Designing a minibinder for a Polyangium lectin domain

A phenylalanine on a beta strand, its ring lying among proline-containing loops, marks the site studied here. The target is a ricin B lectin domain-containing protein from Polyangium, and the binder is a helical miniprotein of 81 residues. All structures and effects on binding come from computation, not measurement, and may be mistaken.

Target sequence: MMEGTSFGYVAVAASLLALSGCGEAGEEAGSVAEEAEALTATSVKLKSVNTGNCMRATETFVRNGNCGDSLLQRWDIFRLSGGFHAVRSVGLSNAMGESMCMTVVEPSPGDLVTMQRCDRSVNSQQWRISTAAPHAFSIAYGGSAQSGVLGTPIFVTTGMGASDRWDVVP

Starting binder: MEEDDEYEKLLKELEEASKNLEKKKEVVEKLIKRAEKNEDKMDPPEREVYEYIKEKAKKGDYKSISARVLFKLVVILLGLQ

Modelled complex:
Amino acid sequence: MMEGTSFGYVAVAASLLALSGCGEAGEEAGSVAEEAEALTATSVKLKSVNTGNCMRATETFVRNGNCGDSLLQRWDIFRLSGGFHAVRSVGLSNAMGESMCMTVVEPSPGDLVTMQRCDRSVNSQQWRISTAAPHAFSIAYGGSAQSGVLGTPIFVTTGMGASDRWDVVP
Amino acid sequence: MEEDDEYEKLLKELEEASKNLEKKKEVVEKLIKRAEKNEDKMDPPEREVYEYIKEKAKKGDYKSISARVLFKLVVILLGLQ
Repeated sequence: MMEGTSFGYVAVAASLLALSGCGEAGEEAGSVAEEAEALTATSVKLKSVNTGNCMRATETFVRNGNCGDSLLQRWDIFRLSGGFHAVRSVGLSNAMGESMCMTVVEPSPGDLVTMQRCDRSVNSQQWRISTAAPHAFSIAYGGSAQSGVLGTPIFVTTGMGASDRWDVVP
Repeated sequence: MEEDDEYEKLLKELEEASKNLEKKKEVVEKLIKRAEKNEDKMDPPEREVYEYIKEKAKKGDYKSISARVLFKLVVILLGLQ
């Protein structure tokens, strides 16, 4: 995934139009990141220390699921500026044909973690992830994602405890 | 699956009820009364949600209680049964 697009070969002429997509990369294009501090991950599961359940995307929200092989339990974690992260569902993004990210529309006690189209400009998708494992996933306005009983939705709250700690596992 | 549909349906019903302030007030007050009967079973995070809703209702501020927060209280109460 590189720019190994050199297959497109060379051509000189090709370089004239080059810009291969620019996509540099990155689907995250254009970002100047603080590399040393940010946790990143590709296609990982997020497993609760407290319950052993994994975060699982649905079309509408994130819920507690049995950890398994579903792509709906697989997440990409991308760096954003300011020490924040976007958390993208692999499976839901594939199903929707567009990137879908964890979002808290109203970061107040007990608010729902929803799945919305990724938008780097909105604070409601900017997560701070604690650097030491097990990780807390906090939204910009305070509150961290809490695990719960299998099958139930995931909410944020400002409460303290083991229920907001998650392991990043392959 | 079936559990997904149930929670989706509950959230949708709460969103609809929240469109009418009088209906929302009735739902909120009913949920508070049921939660009151189960206060001793709530852990600290669950209690935080309940207290938040109760304080807003005490001030008559039903508009600021989102359907999503009410949904969390419903989920809490279902788990305590």

That phenylalanine is the target's Phe155. At the start, the binder's helix 4 lies against it, helix 3 meets the target's Pro109 and Thr158, and helix 1 reaches the target's Phe61 and Pro153. Every change is made in the binder, and each variant is built on and compared with the incumbent, the best design so far.

1. In binder helix 1, Asp4 grazes the target's Thr58 and Arg63, Tyr7 rests on Thr152 and Pro153, and Glu8 touches Phe61 and hydrogen-bonds to Thr60. What does D4Y + Y7S + E8M do? Result: The variant ranks worse and has no reliable docked arrangement. Serine cannot cover a proline as a ring does, and methionine is a poor hydrogen-bond partner, but either loss is only a possible cause.

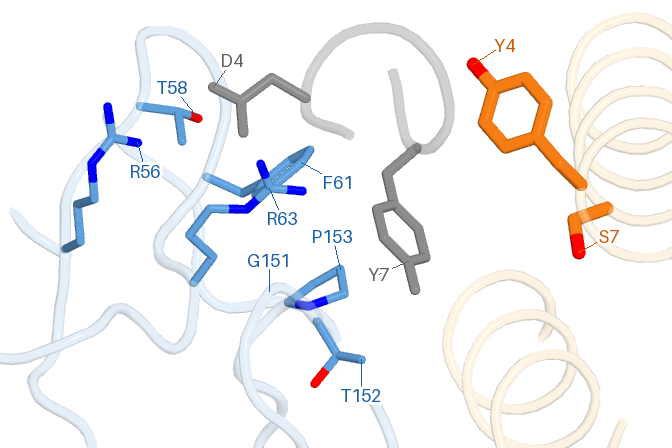
D4Y + Y7S overlaid on the earlier pose near target Phe61, Arg63 and Pro153, with old side chains gray, new ones orange and target residues blue. Only one of the repeated predictions is pictured each time, with dashes for its possible hydrogen bonds; the description keeps to bonds found in a majority of the models.

2. Binder Tyr7 and Glu8 keep those contacts, while Lys72 in helix 4 lies against the target's Gly110 and Phe155. How does Y7V + E8D + K72R fare? Result: It scores below the incumbent, with its placement uncertain. Shorter side chains may leave helix 1 out of reach of the target, though the arginine's part cannot be separated.

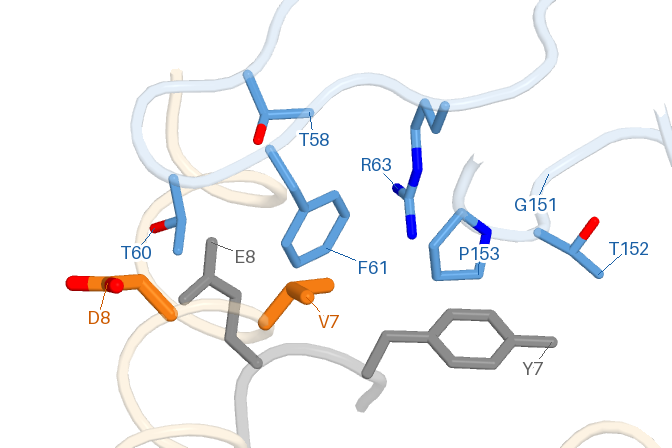
Y7V + E8D overlaid on the earlier pose near target Thr60, Phe61 and Pro153.

3. Binder Lys72 brings a flexible, charged chain to the target's Gly110 and Phe155. What follows from K72F alone? Result: The variant is predicted to bind far better and becomes the incumbent. Phe72 keeps both contacts and adds the target's Thr157; binder Val49 now meets Gly110, and binder Val69 meets Asp111. A ring probably suits this spot because it can lie on glycine's exposed backbone and against another ring without burying a charge.

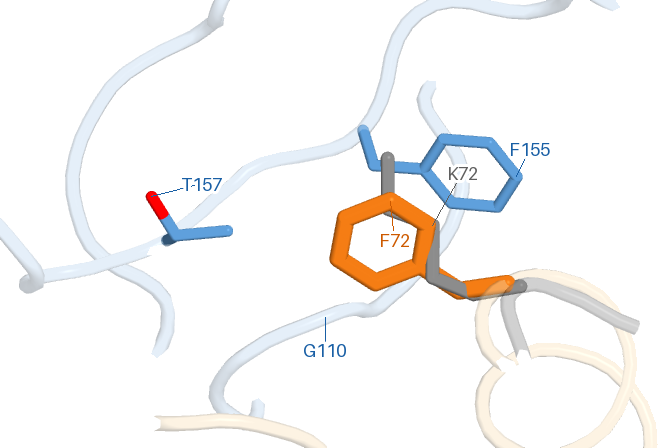
K72F beside target Gly110, Phe155 and Thr157.

4. Binder Asp4 in helix 1 now leans on the target's Arg63. Does the longer acid of D4E make a difference? Result: The ranking is essentially unchanged, so Asp4 stays. Glu4 touches the target's Thr58 and Arg63 and makes a backbone hydrogen bond with the latter, evidently to little net effect.

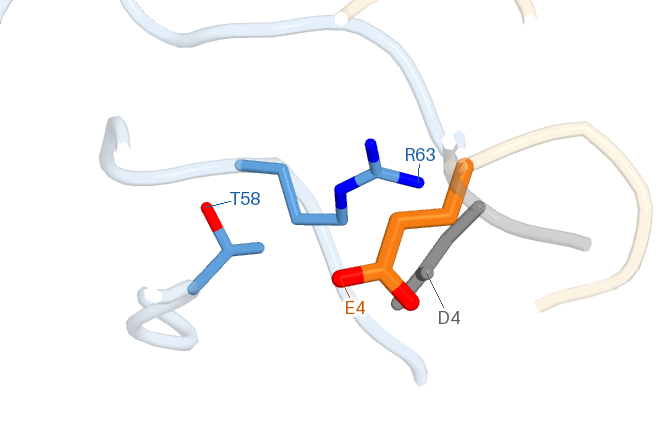
D4E beside target Thr58 and Arg63.

5. What happens when D4Q puts a neutral amide in place of binder Asp4, the acid beside the target's Arg63? Result: It scores about level with the incumbent and is not kept. Gln4 rests on the target's Thr58 instead of Arg63, which suggests that a negative charge is optional here.

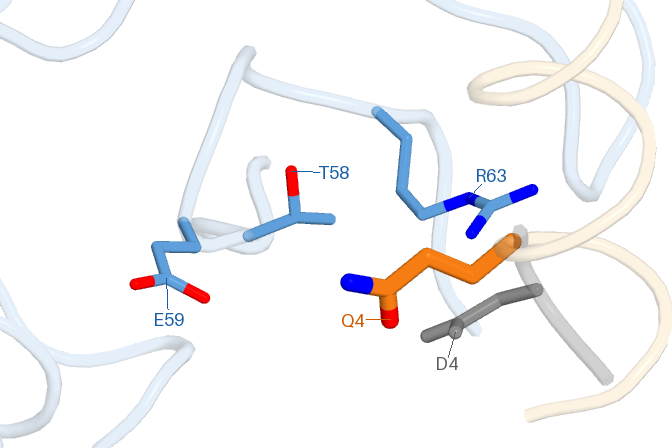
D4Q beside target Thr58, Glu59 and Arg63.

6. Binder Arg68 in helix 4 lies along the target's Val105, Asp111 and Leu112, forming a salt bridge with Asp111. What is the effect of R68V? Result: The change is predicted to destabilize the complex greatly, and no dependable binding mode emerges. Arginine likely does double duty, covering nonpolar residues with its stem and pairing with an acid at its tip. Valine has neither the reach nor the charge.

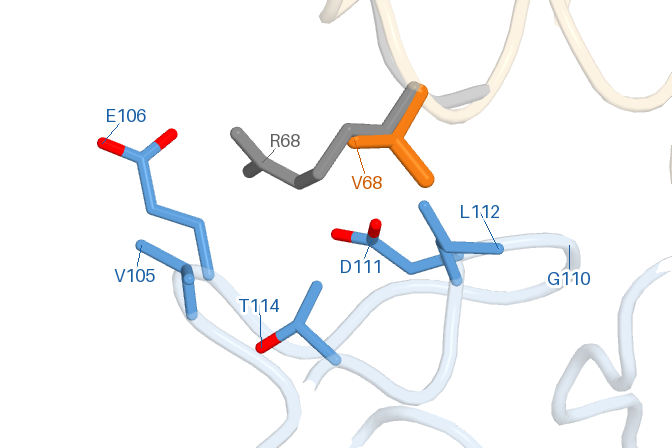
R68V overlaid on the earlier pose near target Val105, Glu106, Asp111 and Leu112.

7. Binder Glu48 in helix 3 touches the target's Pro109 and hydrogen-bonds to Thr158 and to the backbone of Thr158 and Gly159. How does E48V compare? Result: It ranks far worse, without a settled position on the target. Valine's side chain cannot accept hydrogen bonds, so the likely cost is the loss of a polar anchor on this loop.

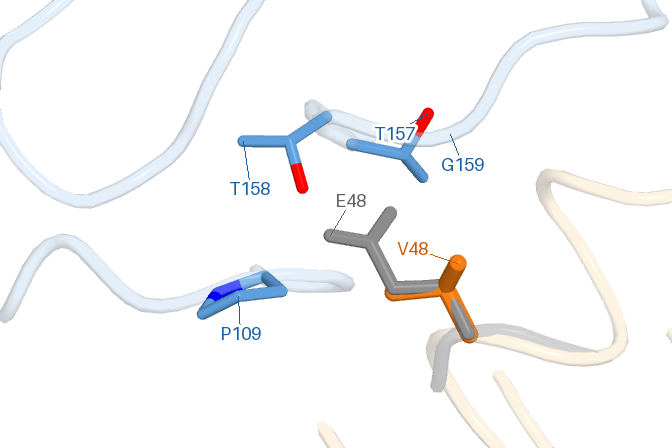
E48V overlaid on the earlier pose near target Pro109, Thr158 and Gly159.

8. Binder Pro45 in helix 3 sits against the target's Thr157 and Gly159, while Lys30 in helix 2 and the terminal Gln81 make no lasting contact. What comes of K30E + P45N + Q81A? Result: The predicted effect is positive, and all three changes enter the incumbent. Asn45 touches the target's Gln146 and Thr157 and hydrogen-bonds to Thr157, which proline's side chain cannot do. Glu30 and Ala81 remain off the interface, making Asn45 the plausible contributor, although it is not tested alone.

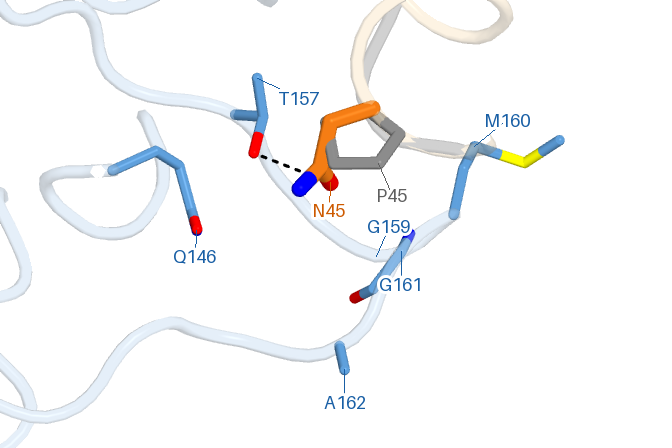
P45N beside target Gln146, Thr157 and Gly159.

9. Binder Asn45 and Glu48 hydrogen-bond to the target's Thr157 and Thr158 respectively, and Val69 in helix 4 touches Asp111. Where does N45Y + E48L + V69I land? Result: Far below the incumbent, with no trustworthy pose. Leucine removes the same carboxylate that valine did, which could be enough, so little can be concluded about Tyr45 or Ile69.

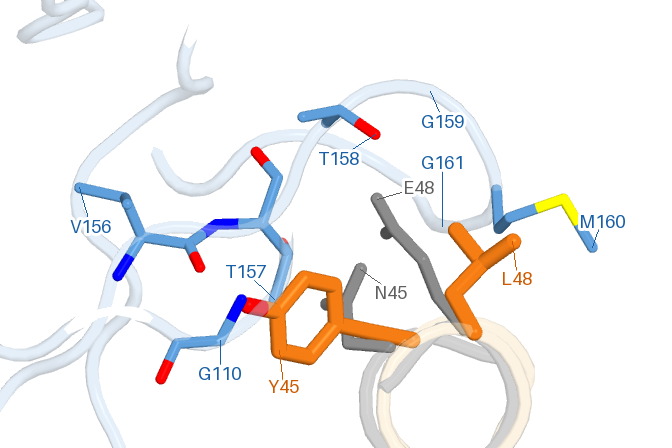
N45Y + E48L overlaid on the earlier pose near target Thr157, Thr158 and Gly159.

10. Binder Met1 brushes the target's Arg63, Tyr7 covers Phe61, Thr152 and Pro153, and Glu48 holds Thr158. What is predicted for M1R + Y7H + E48Y? Result: The variant is predicted to bind much worse, and its docking is unresolved. Tyrosine can hydrogen-bond, but its bulky ring probably cannot reproduce the geometry of Glu48. The other changes may add to the loss.

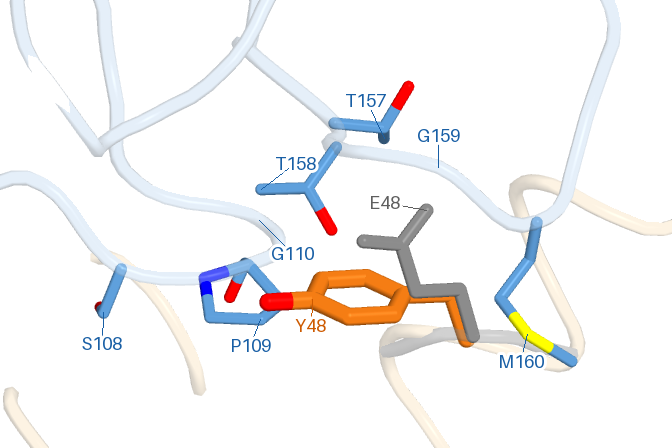
E48Y overlaid on the earlier pose near target Pro109, Thr158 and Gly159.

11. Binder Tyr52 in helix 3 rests on the target's Pro109. What does removing its hydroxyl through Y52F do? Result: The predicted effect is about neutral, and Tyr52 remains. Phe52 meets the same proline, so the contact seems to depend on the ring that both residues share.

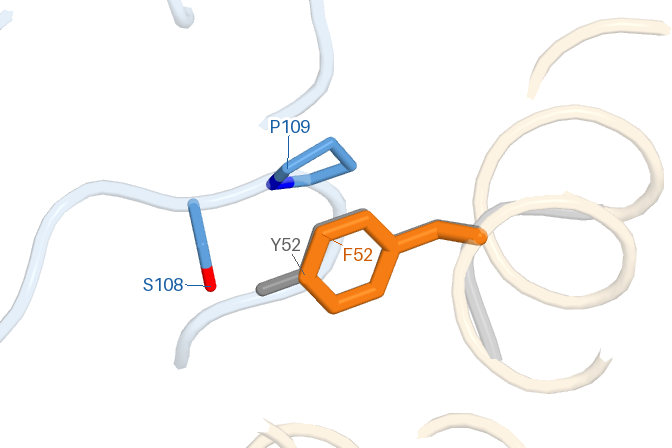
Y52F beside target Ser108 and Pro109.

12. Binder Val49 in helix 3 nestles against the target's Gly110. How does the smaller side chain of V49A fare? Result: It ranks far worse. The binder shifts on the target, and Ala49 only skims Pro109. Since glycine has no side chain to offer, the binder probably has to supply the bulk that fills this space.

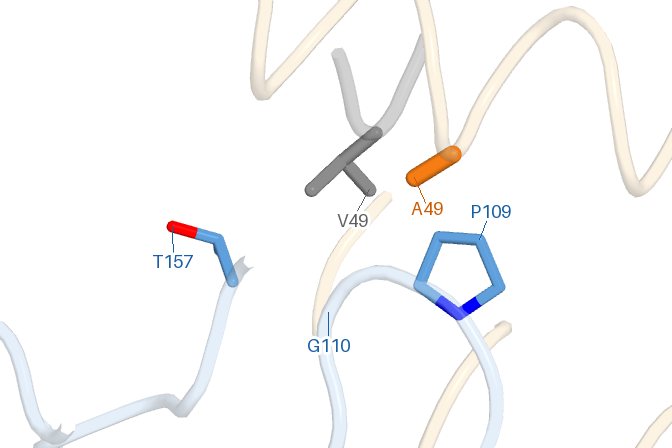
V49A beside target Pro109, Gly110 and Thr157.

13. Binder Asp4 now forms salt bridges with the target's Arg56 and Arg63, Glu8 touches Phe61, and Glu48 bonds to Thr158. What does D4Q + E8Q + E48R do? Result: The predicted effect is strongly negative, and the binder cannot be placed with confidence. D4Q made little difference earlier, so suspicion falls mainly on Arg48, a hydrogen-bond donor replacing an acceptor. Gln8 is not tested separately.

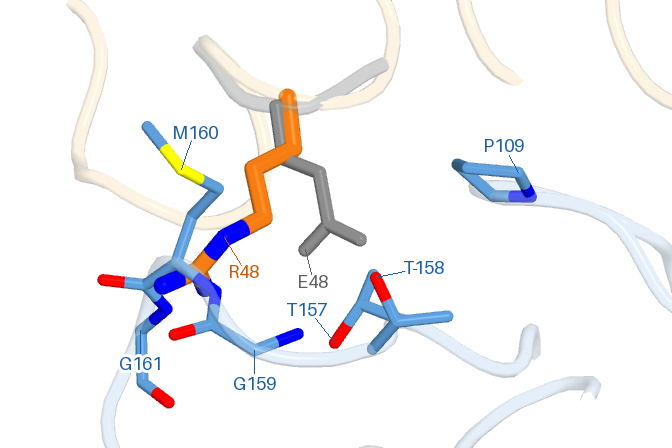
E48R overlaid on the earlier pose near target Pro109, Thr158 and Gly159.

14. Binder Tyr7 lies on the target's Phe61, Thr152 and Pro153, whereas Leu77 and Gly79 in helix 4 have no steady partner on the target. How does Y7F + L77I + G79L compare? Result: The trio is predicted to stabilize the complex and is carried into the incumbent. Phe7 keeps the same neighbors, Ile77 stays off the interface, and Leu79 reaches the target's Val149 and Thr152. Added nonpolar contact is a reasonable explanation, and leucine also favors a helix more than glycine does, but the credit cannot be divided.

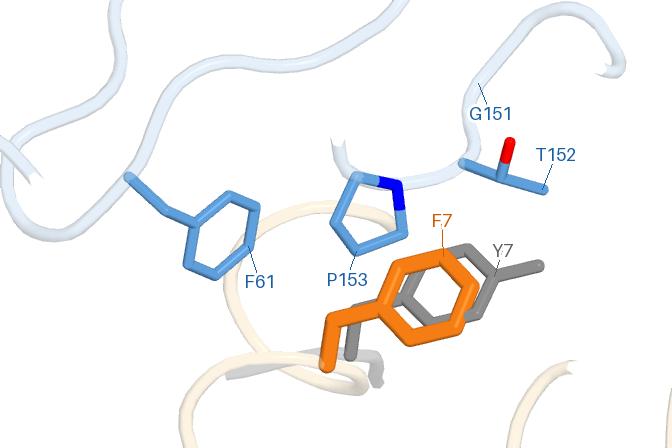
Y7F beside target Phe61, Thr152 and Pro153.

15. Binder Glu8 just grazes the target's Thr60 and Phe61, Asn45 hydrogen-bonds to Gln146, Thr157 and Ser163, and Leu79 covers Val149 and Thr152. What follows from E8D + N45I + L79Q? Result: The variant scores far below the incumbent and lacks a credible pose. A nonpolar residue now faces a polar patch, and a polar one faces a largely nonpolar patch. Either mismatch could be responsible, and Asp8 may contribute.

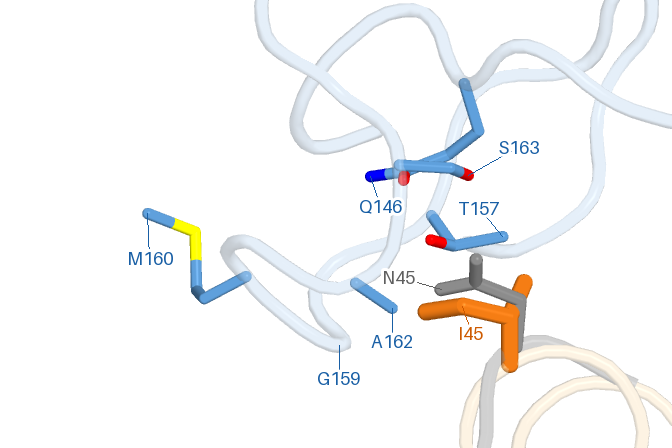
N45I overlaid on the earlier pose near target Gln146, Thr157 and Ser163.

16. Along binder helix 3, Glu48 bonds to the target's Thr158 and Gly159, Val49 meets Gly110, and Tyr52 meets Pro109. What is the outcome of E48R + V49D + Y52F? Result: Predicted binding is far worse, with no clear docking arrangement. Y52F was neutral alone, so the likelier causes are the lost Glu48 bonds and a charge placed in the snug space of Val49.

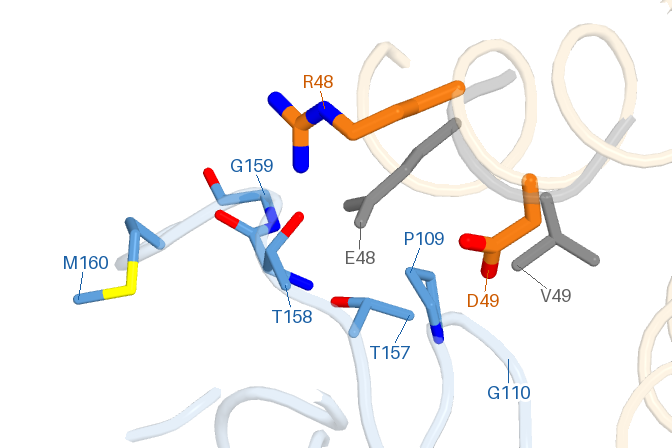
E48R + V49D overlaid on the earlier pose near target Pro109, Gly110 and Thr158.

The best design overall is variant 14, which carries Y7F + K30E + P45N + K72F + L77I + G79L + Q81A. It ranks far better than the start, and its interface is predicted with confidence.

Final binder: MEEDDEFEKLLKELEEASKNLEKKKEVVEELIKRAEKNEDKMDPNEREVYEYIKEKAKKGDYKSISARVLFFLVVIILLLA

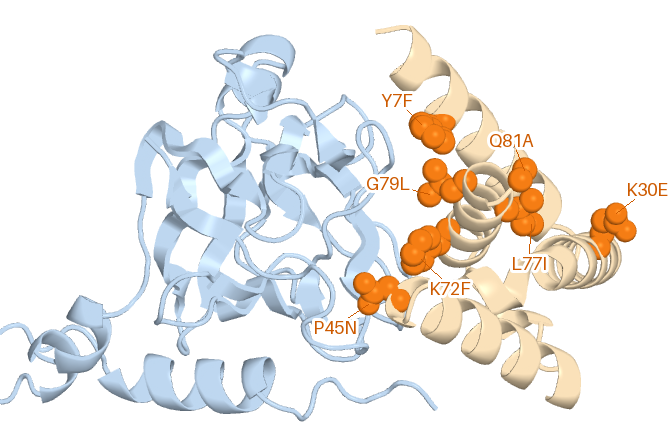
The whole final complex, with the target pale blue, the binder pale orange and side chains that differ from the start as orange spheres.

The predictions favor a nonpolar center held by well-placed polar groups. Single changes give the clearest evidence: phenylalanine at binder position 72 against the target's Gly110 and Phe155, valine's bulk at 49 over Gly110, glutamate at 48 for the Thr158 and Gly159 loop, and arginine at 68 across Val105 and Leu112, pairing with Glu106 and Asp111. Binder Phe71 and Val75 also cover Phe155, though neither is varied.

With support only from combined changes, the predictions also favor asparagine at binder position 45 for the target's Gln146, Thr157 and Ser163, leucine at 79 for Val149 and Thr152, and phenylalanine or tyrosine at 7 for Phe61 and Pro153. Binder position 52 takes either of those rings, and position 4 accepts aspartate, glutamate or glutamine. The computed results argue against lysine at 72, shrinking Val49 or Arg68, and giving up the carboxylate at 48 for a nonpolar, aromatic or positive side chain.